Researcher: A tryptophan sits in a loop at one edge of this site on WD repeat-containing protein 8, from jawed vertebrates. The target sequence is: MNFSESFKLSGLLCRFSPDGKYLASCVQYRLVVRDVKTLQILQLYTCLDQIQHIEWSADSLFILCAMYRRGLVQVWSLEQPEWHCKIDEGSAGLVASCWSPDGRHILNTTEFHVSWPSVAHPVLCV

The starting design, a 64-residue minibinder, is: GIRKEIREILEKILLKIRIKFLWKLFYKFIENGKSKKSKRIFIRRVKILLKIYRKIKKIIRKIF

In silico complex, binder last:
Amino acid sequence: MNFSESFKLSGLLCRFSPDGKYLASCVQYRLVVRDVKTLQILQLYTCLDQIQHIEWSADSLFILCAMYRRGLVQVWSLEQPEWHCKIDEGSAGLVASCWSPDGRHILNTTEFHVSWPSVAHPVLCV
Amino acid sequence: GIRKEIREILEKILLKIRIKFLWKLFYKFIENGKSKKSKRIFIRRVKILLKIYRKIKKIIRKIF
């Protein structure tokens, strides 16, 4: 597959992992990760609101899901499916969320504020 | 129209540049060992950057 990774159909976002092994796709609040070779579903994640942006970490191990309208970012781990990171920037909304180049931090920005949460340790997701 | 499309493109570019500079400031702060002095400089520079960003965004919206 050599299509643009940003190609969308109504309500669908999809992104290949940087290593090319996985395909993340989402509709509304559900994120599905598939193996590219077999197309089998490896993981299914459910976010707390409608997903507006997804982004793989550079090491292909984490997936960022941003819910800009809600001001919420959730991060999922492929190697530890029960691991989950939730970052709530408040109801004012989010303008952008992205991985650091080294994959150790996330930058979240609103119109007036910026935060740099760390993804150094798994956060209990329950 | 075409003016709205140009404005949206310019605002996207501005956001990408802002994000790049915010990362640059953050890593410089980390390199300086997170001292109290380096933290004050870092916070000040981030505030200035956000002010500059908002001023440029206003100019873009006036012109386009």
């Amino acid at each position: 597959m050599n299509f643009s990774e940003s190609f969308k159909l109504s309500g669908l976002l999809c992104r290949f992992s940087p290593d090319g092994k996985y395909l993340a796709s989402c509709v509304q609040y559900r994120l599905v990760v598939r193996d590219v070779k077999t197309l089998q579903i490896l993981q299914l994640y459910t976010c707390l609101d409608q997903i507006q942006h997804i982004e793989w970490s550079a090491d292909s191990l984490f997936i960022l899901c941003a819910m800009y309208r809600r001001g919420l970012v959730q991060v999922w781990s492929l190697e530890q499916p029960e691991w989950h990171c939730k970052i709530d920037e408040g109801s004012a909304g989010l303008v952008a969320s992205c991985w650091s180049p080294d994959g150790r931090h996330i930058l979240n920005t609103t119109e007036f504020h910026v935060s740099w949460p760390s993804v150094a340790h798994p956060v209990l997701c329950v | 129209g075409i003016r709205k499309e140009i404005r949206e493109i310019l605002e996207k570019i501005l956001l990408k540049i802002r994000i790049k500079f915010l990362w640059k400031l953050f890593y410089k702060f980390i390199e300086n060992g997170k001292s109290k002095k380096s933290k004050r400089i870092f916070i000040r520079r981030v505030k200035i950057l956000l002010k500059i960003y908002r001023k440029i965004k206003k100019i873009i919206r006036k012109i386009f």

How does it meet that tryptophan?

Modeller: Binder L22, W23 and F26 on the first helix, and F42 and V46 on the second, gather around it at target W116. All structures and outcomes here are computed, with a model's interface score standing in for binding measurements.

Researcher: Take the start as the current lead. What happens when the binder gets L15I, L22W, F26E and V46M?

Modeller: That mutant is inferior by the score and has no reliable placement. Three mutations alter the cluster around target W116, and L15I changes a contact with target V95 and A96. A charge among nonpolar groups may be costly, but the four effects cannot be separated.

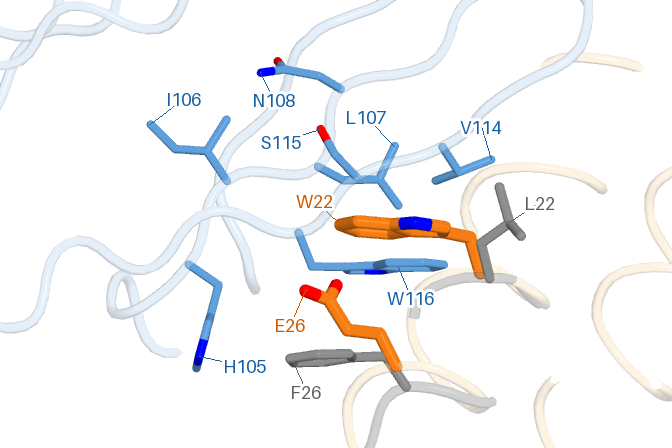
L22W and F26E overlaid on the earlier pose near target L107, V114 and W116, with old side chains gray, new ones orange and target residues blue. Only one of the repeated predictions is pictured each time, with dashes for its possible hydrogen bonds; the text follows the consensus of the predictions, so the two can differ.

Researcher: And L15W with F26L?

Modeller: It comes out behind in the prediction, with its position uncertain. The leucine loses the ring that lay against target H105 and W116, while tryptophan may be too bulky beside target V95 and A96.

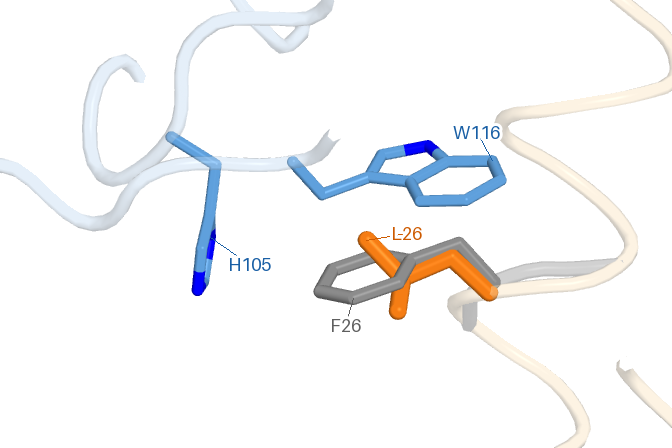
F26L overlaid on the earlier pose, by target H105 and W116.

Researcher: What about W23F and F42M?

Modeller: By the score, the pair is inferior. Binder W23 covered a broad patch including target W99, L107 and W116, and F42 also met W116. Without a dependable pose, what the replacements touch is unknown.

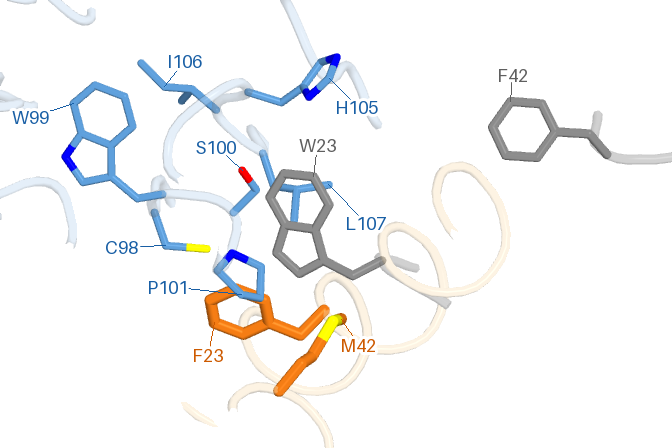
W23F and F42M, with target W99, H105 and L107.

Researcher: How do L22V, F26Y, Y27R and R54E fare?

Modeller: They come out behind in the prediction, and docking is uncertain. Valine shortens the reach toward target L107 and V114, and glutamate brings negative charge beside target F112, near acidic E111. The two ring changes could also contribute.

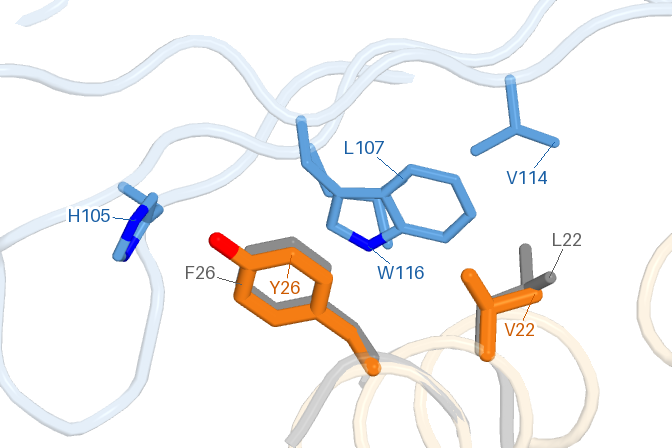
F26Y and L22V overlaid on the earlier pose, near target H105, L107, V114 and W116.

Researcher: What do R18K, W23K, K39R and V46I do?

Modeller: This mutant is far superior by the score and becomes the current lead. Binder K18 keeps the hydrogen bonds to target T109 and the T110 backbone. K23 trades tryptophan's broad footprint for target C98 and P101, R39 grazes target W116, and I46 retains only target V114. The pose shifts, bringing binder F26 onto target S100 and L107. Removing the bulky tryptophan may permit that, though no mutation is tested alone.

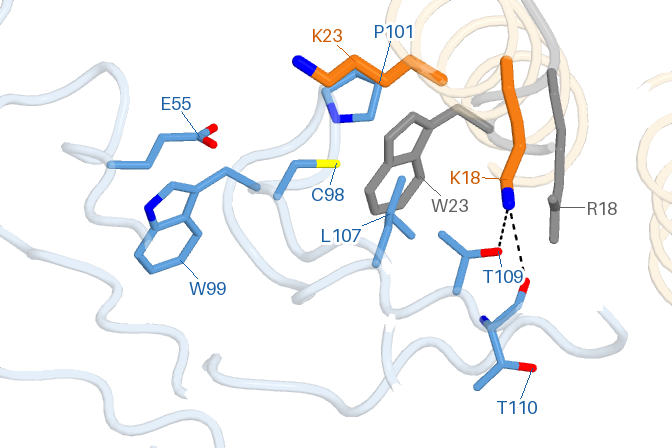
W23K and R18K, with target C98, P101, T109 and T110.

Researcher: Suppose that design gets L15E, L22H, F26T and R54Y.

Modeller: It falls far behind in the prediction, with no trustworthy pose. Three hydrophobic side chains turn polar, including those against target L107, which plausibly disrupts the core. The arginine that hydrogen-bonded to the target E111 backbone goes too.

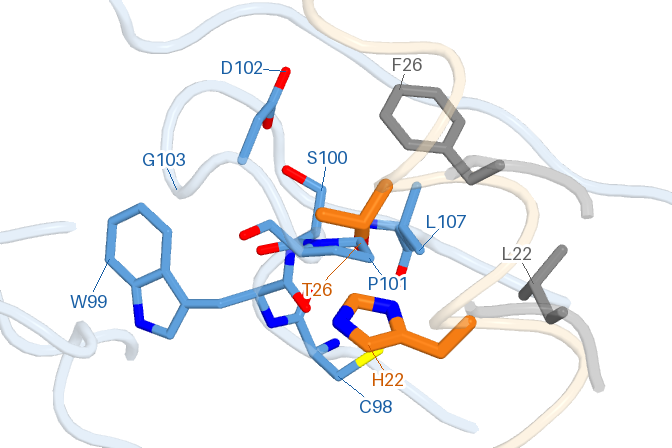
F26T and L22H overlaid on the earlier pose, near target S100, P101 and L107.

Researcher: What about K18L and Y27K?

Modeller: They come out ahead in the prediction, and both carry forward. Leucine gives up the hydrogen bonds and only brushes target T109, while lysine preserves the contact with target P101. Binder L50 and Y53 gain contact with target E111. Those hydrogen bonds seem dispensable, but the source of the gain is unclear.

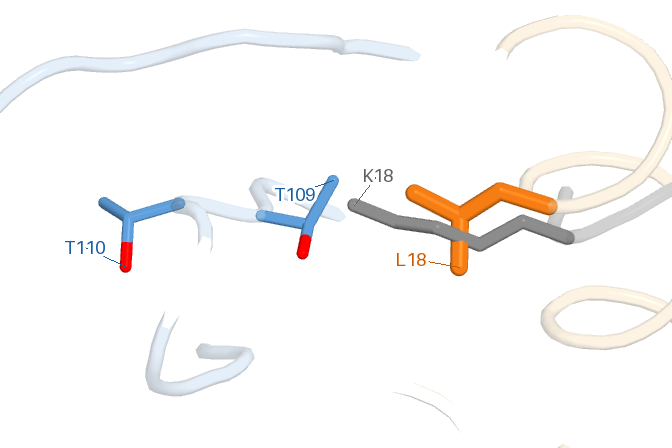
K18L beside target T109 and T110.

Researcher: And R54A alone?

Modeller: The score rates it inferior. Arginine hydrogen-bonded to the target E111 backbone and lay along E111 and F112. Alanine makes no lasting contact, suggesting that this spot rewards a long hydrogen-bond donor.

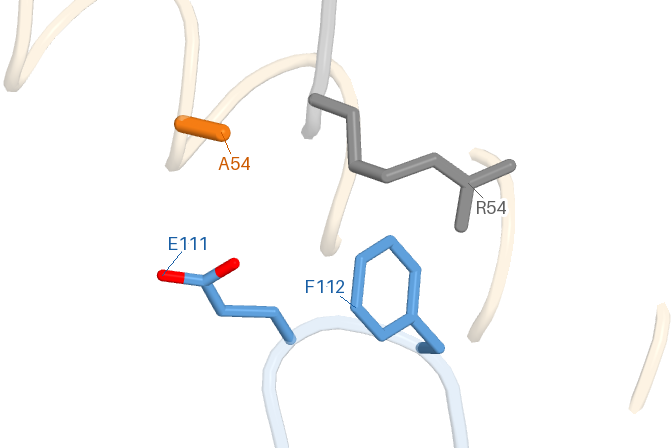
R54A near target E111 and F112.

Researcher: How about L18I with K57Q?

Modeller: That mutant is far inferior by the score. Isoleucine loses the light touch on target T109, and neutral glutamine loses the salt bridge to target E111. The missing charge is a plausible cause, though the effects are entangled.

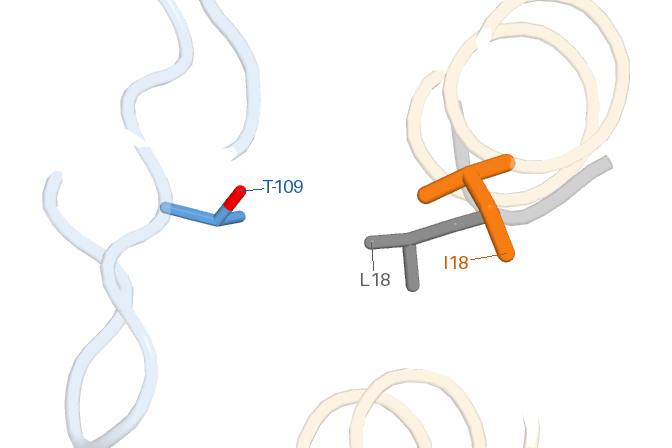
L18I near target T109.

Researcher: What comes of K23V and I46W?

Modeller: The prediction puts them far behind, without a settled pose. In the current lead, binder K23 lies against target C98 and forms a salt bridge with target E55, which valine cannot do. Tryptophan may also crowd target V114, where isoleucine fitted.

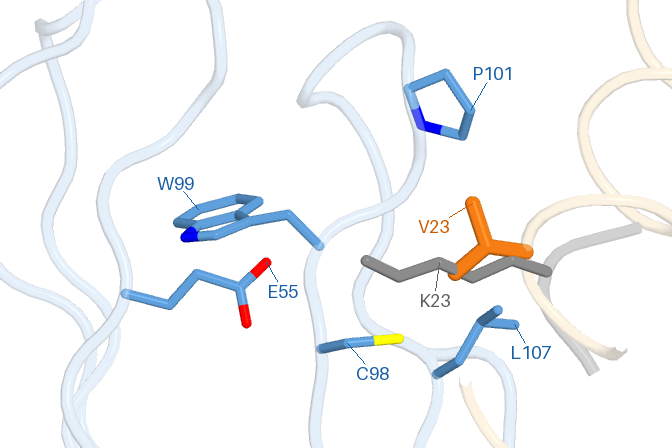
K23V near target E55 and C98.

Researcher: And F26W, I30D, K34E and K36E?

Modeller: Together they are inferior by the score. Tryptophan keeps phenylalanine's partners, but aspartate puts like charge beside target D102. Binder E34 loses lysine's salt bridge to D102 and hydrogen bond to target H105, while position 36 stays out of contact. Acids probably suit this loop poorly.

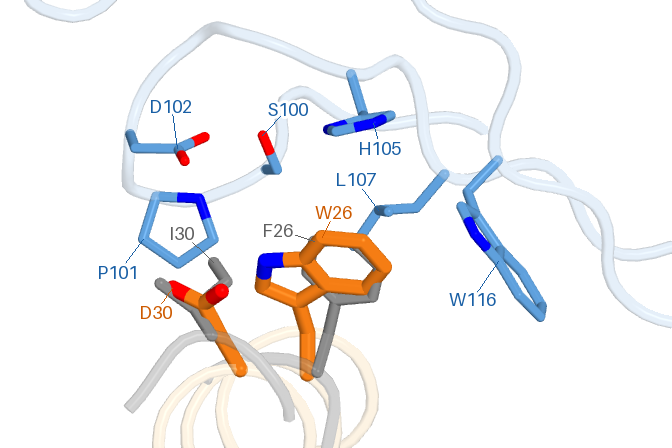
F26W and I30D, with target D102, H105 and W116.

Researcher: What does L50D do?

Modeller: It comes out far behind in the prediction and cannot be placed reliably. Leucine nestled against target E111, F112 and H113. Aspartate likely sacrifices that nonpolar contact while bringing negative charge close to E111.

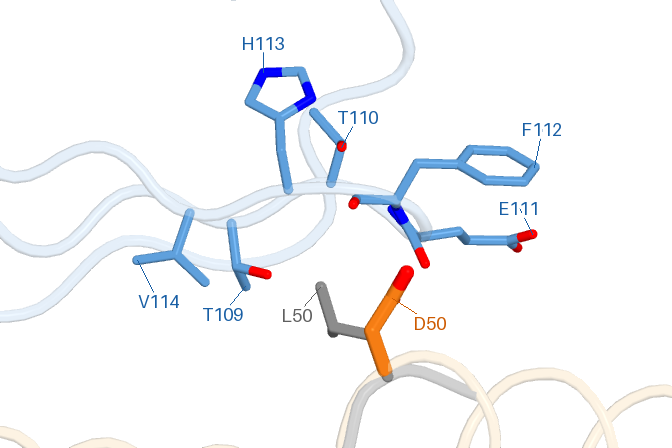
L50D overlaid on the earlier pose, by target E111, F112 and H113.

Researcher: And K23M with L50S?

Modeller: By the score, this is far inferior, with an uncertain pose. Methionine has length but no charge for target E55, and serine offers little surface to the loop around target F112. Either loss could be responsible.

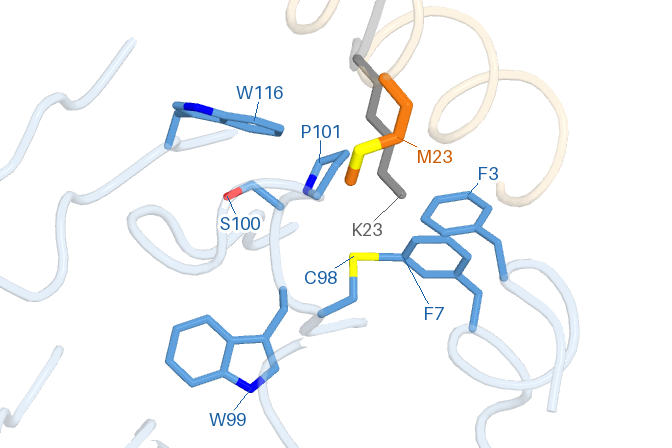
K23M, with target C98, W99 and P101.

Researcher: What if K23V comes with I30K?

Modeller: It lands far behind in the prediction, and no convincing pose emerges. Valine forfeits the bridge to target E55. Lysine replaces the isoleucine against target D102, and any attraction it offers does not rescue the pair.

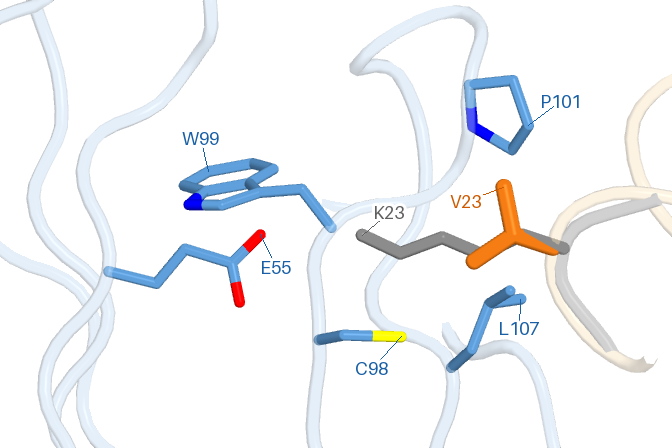
K23V overlaid on the earlier pose, near target E55 and C98.

Researcher: How does I30H fare?

Modeller: It is far inferior by the score. Histidine only skims target D102, where isoleucine sat snugly, and contacts with target V95, A96 and V114 rearrange. Shape may matter here, but the contacts hardly explain so large a drop.

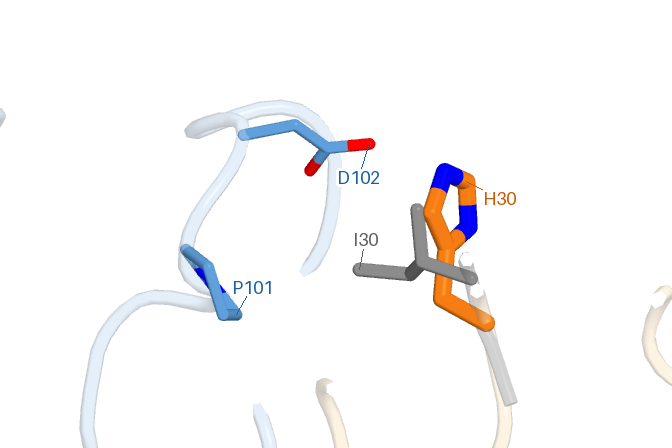
I30H by target P101 and D102.

Researcher: What about L15I and L50F?

Modeller: The mutant comes out behind in the prediction. Isoleucine still meets target V95, and phenylalanine still meets target E111, F112 and H113. However, binder I43 leaves target W116 and R54 lies less closely against E111, so the new shapes may unsettle the second helix.

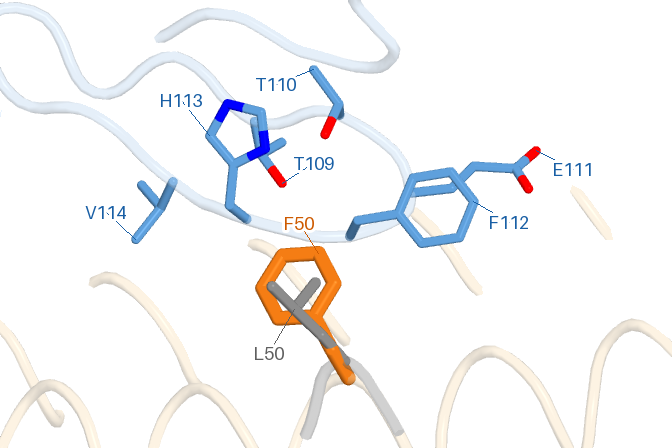
L50F with target E111, F112 and H113.

Researcher: And Y53R?

Modeller: It is superior by the score and becomes the current lead. Tyrosine rested against target E111, whereas arginine reaches target V95. Binder L22 and L50 gain target T109, and F42 gains target V114, while a few other contacts lapse. Positive charge may suit the neighbourhood, but arginine shows no salt bridge, and similar rearrangements occur in inferior mutants.

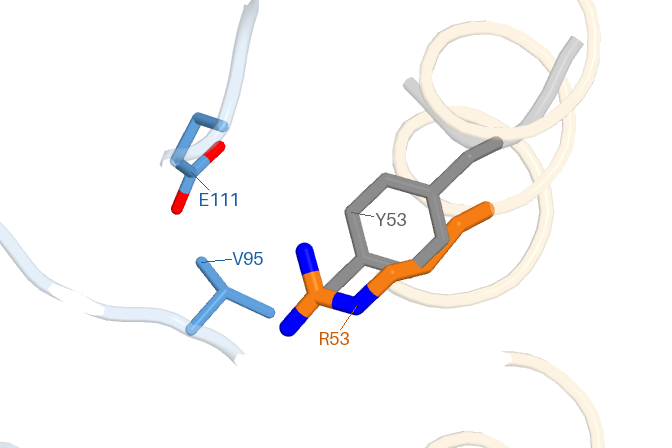
Y53R with target V95 and E111.

Researcher: What happens with K12F, K16R, L18I and F42Y?

Modeller: They come out far behind in the prediction, lacking a credible pose. Neither lysine had a lasting target contact. Binder L18 now meets target A96, and F42 meets target V114 and W116, so altered branching or an added hydroxyl could disturb those nonpolar contacts.

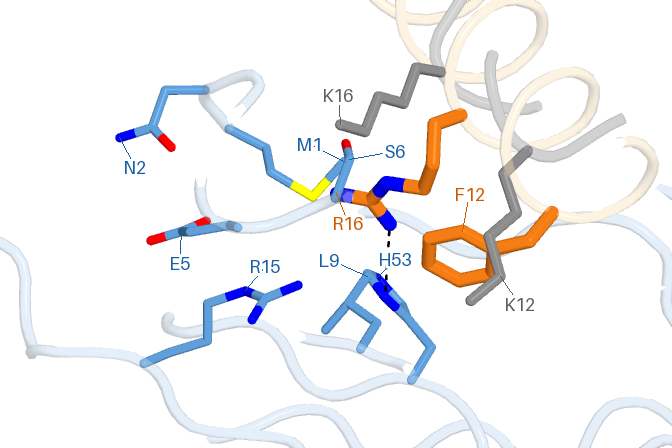
K12F and K16R, with target residues including E5, S6 and L9.

Researcher: And K16H, K23R, F26L and R53Q?

Modeller: The score makes this far inferior, and its placement is unresolved. Arginine keeps the charge that paired with target E55 but changes its geometry. Leucine removes the ring spanning target H105, L107 and W116, and glutamine replaces the arginine against target V95. No single cause stands out.

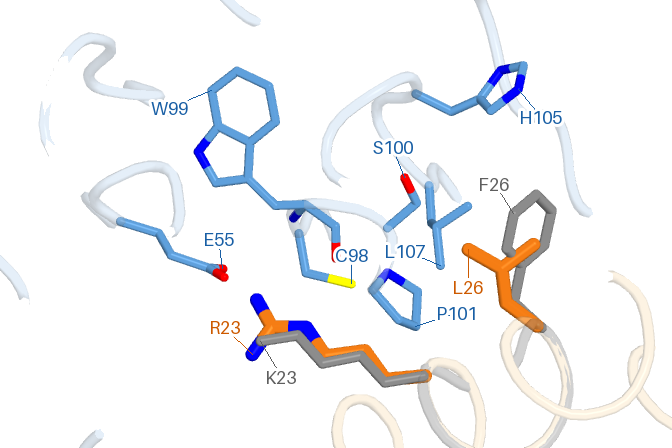
F26L and K23R overlaid on the earlier pose, near target E55, H105 and L107.

Researcher: Which design is best overall?

Modeller: The one with R18L, W23K, Y27K, K39R, V46I and Y53R relative to the start. It comes out far ahead of that design, with a confidently predicted interface. Its sequence is: GIRKEIREILEKILLKILIKFLKKLFKKFIENGKSKKSRRIFIRRIKILLKIRRKIKKIIRKIF

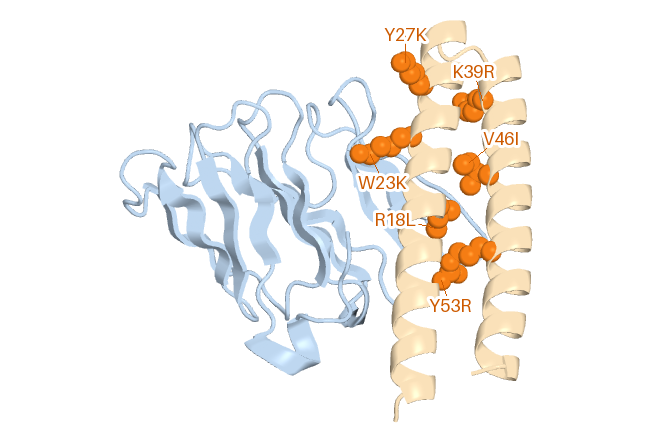
The final complex, with the target pale blue, the binder pale orange and side chains that differ from the start as orange spheres.

Researcher: So what does this target want from a binder?

Modeller: The predictions favor a nonpolar centre. Binder F26 lays an aromatic ring across target H105, L107 and W116, with L22 beside it. F42 and I46 cover target V114, while L15, L18 and I19 meet target A96.

Around that centre they favor long, positive side chains: binder K23 for target E55, K34 for target D102, R54 for the target E111 backbone, and R53 against target V95. Single mutations support leucine at binder position 50, isoleucine at 30 and arginine at 53 and 54. The other preferences are inferred from contacts and combined mutations.

They disfavor acids near target D102 or E111, polar replacements in the nonpolar centre, and loss of the lysine at binder position 23.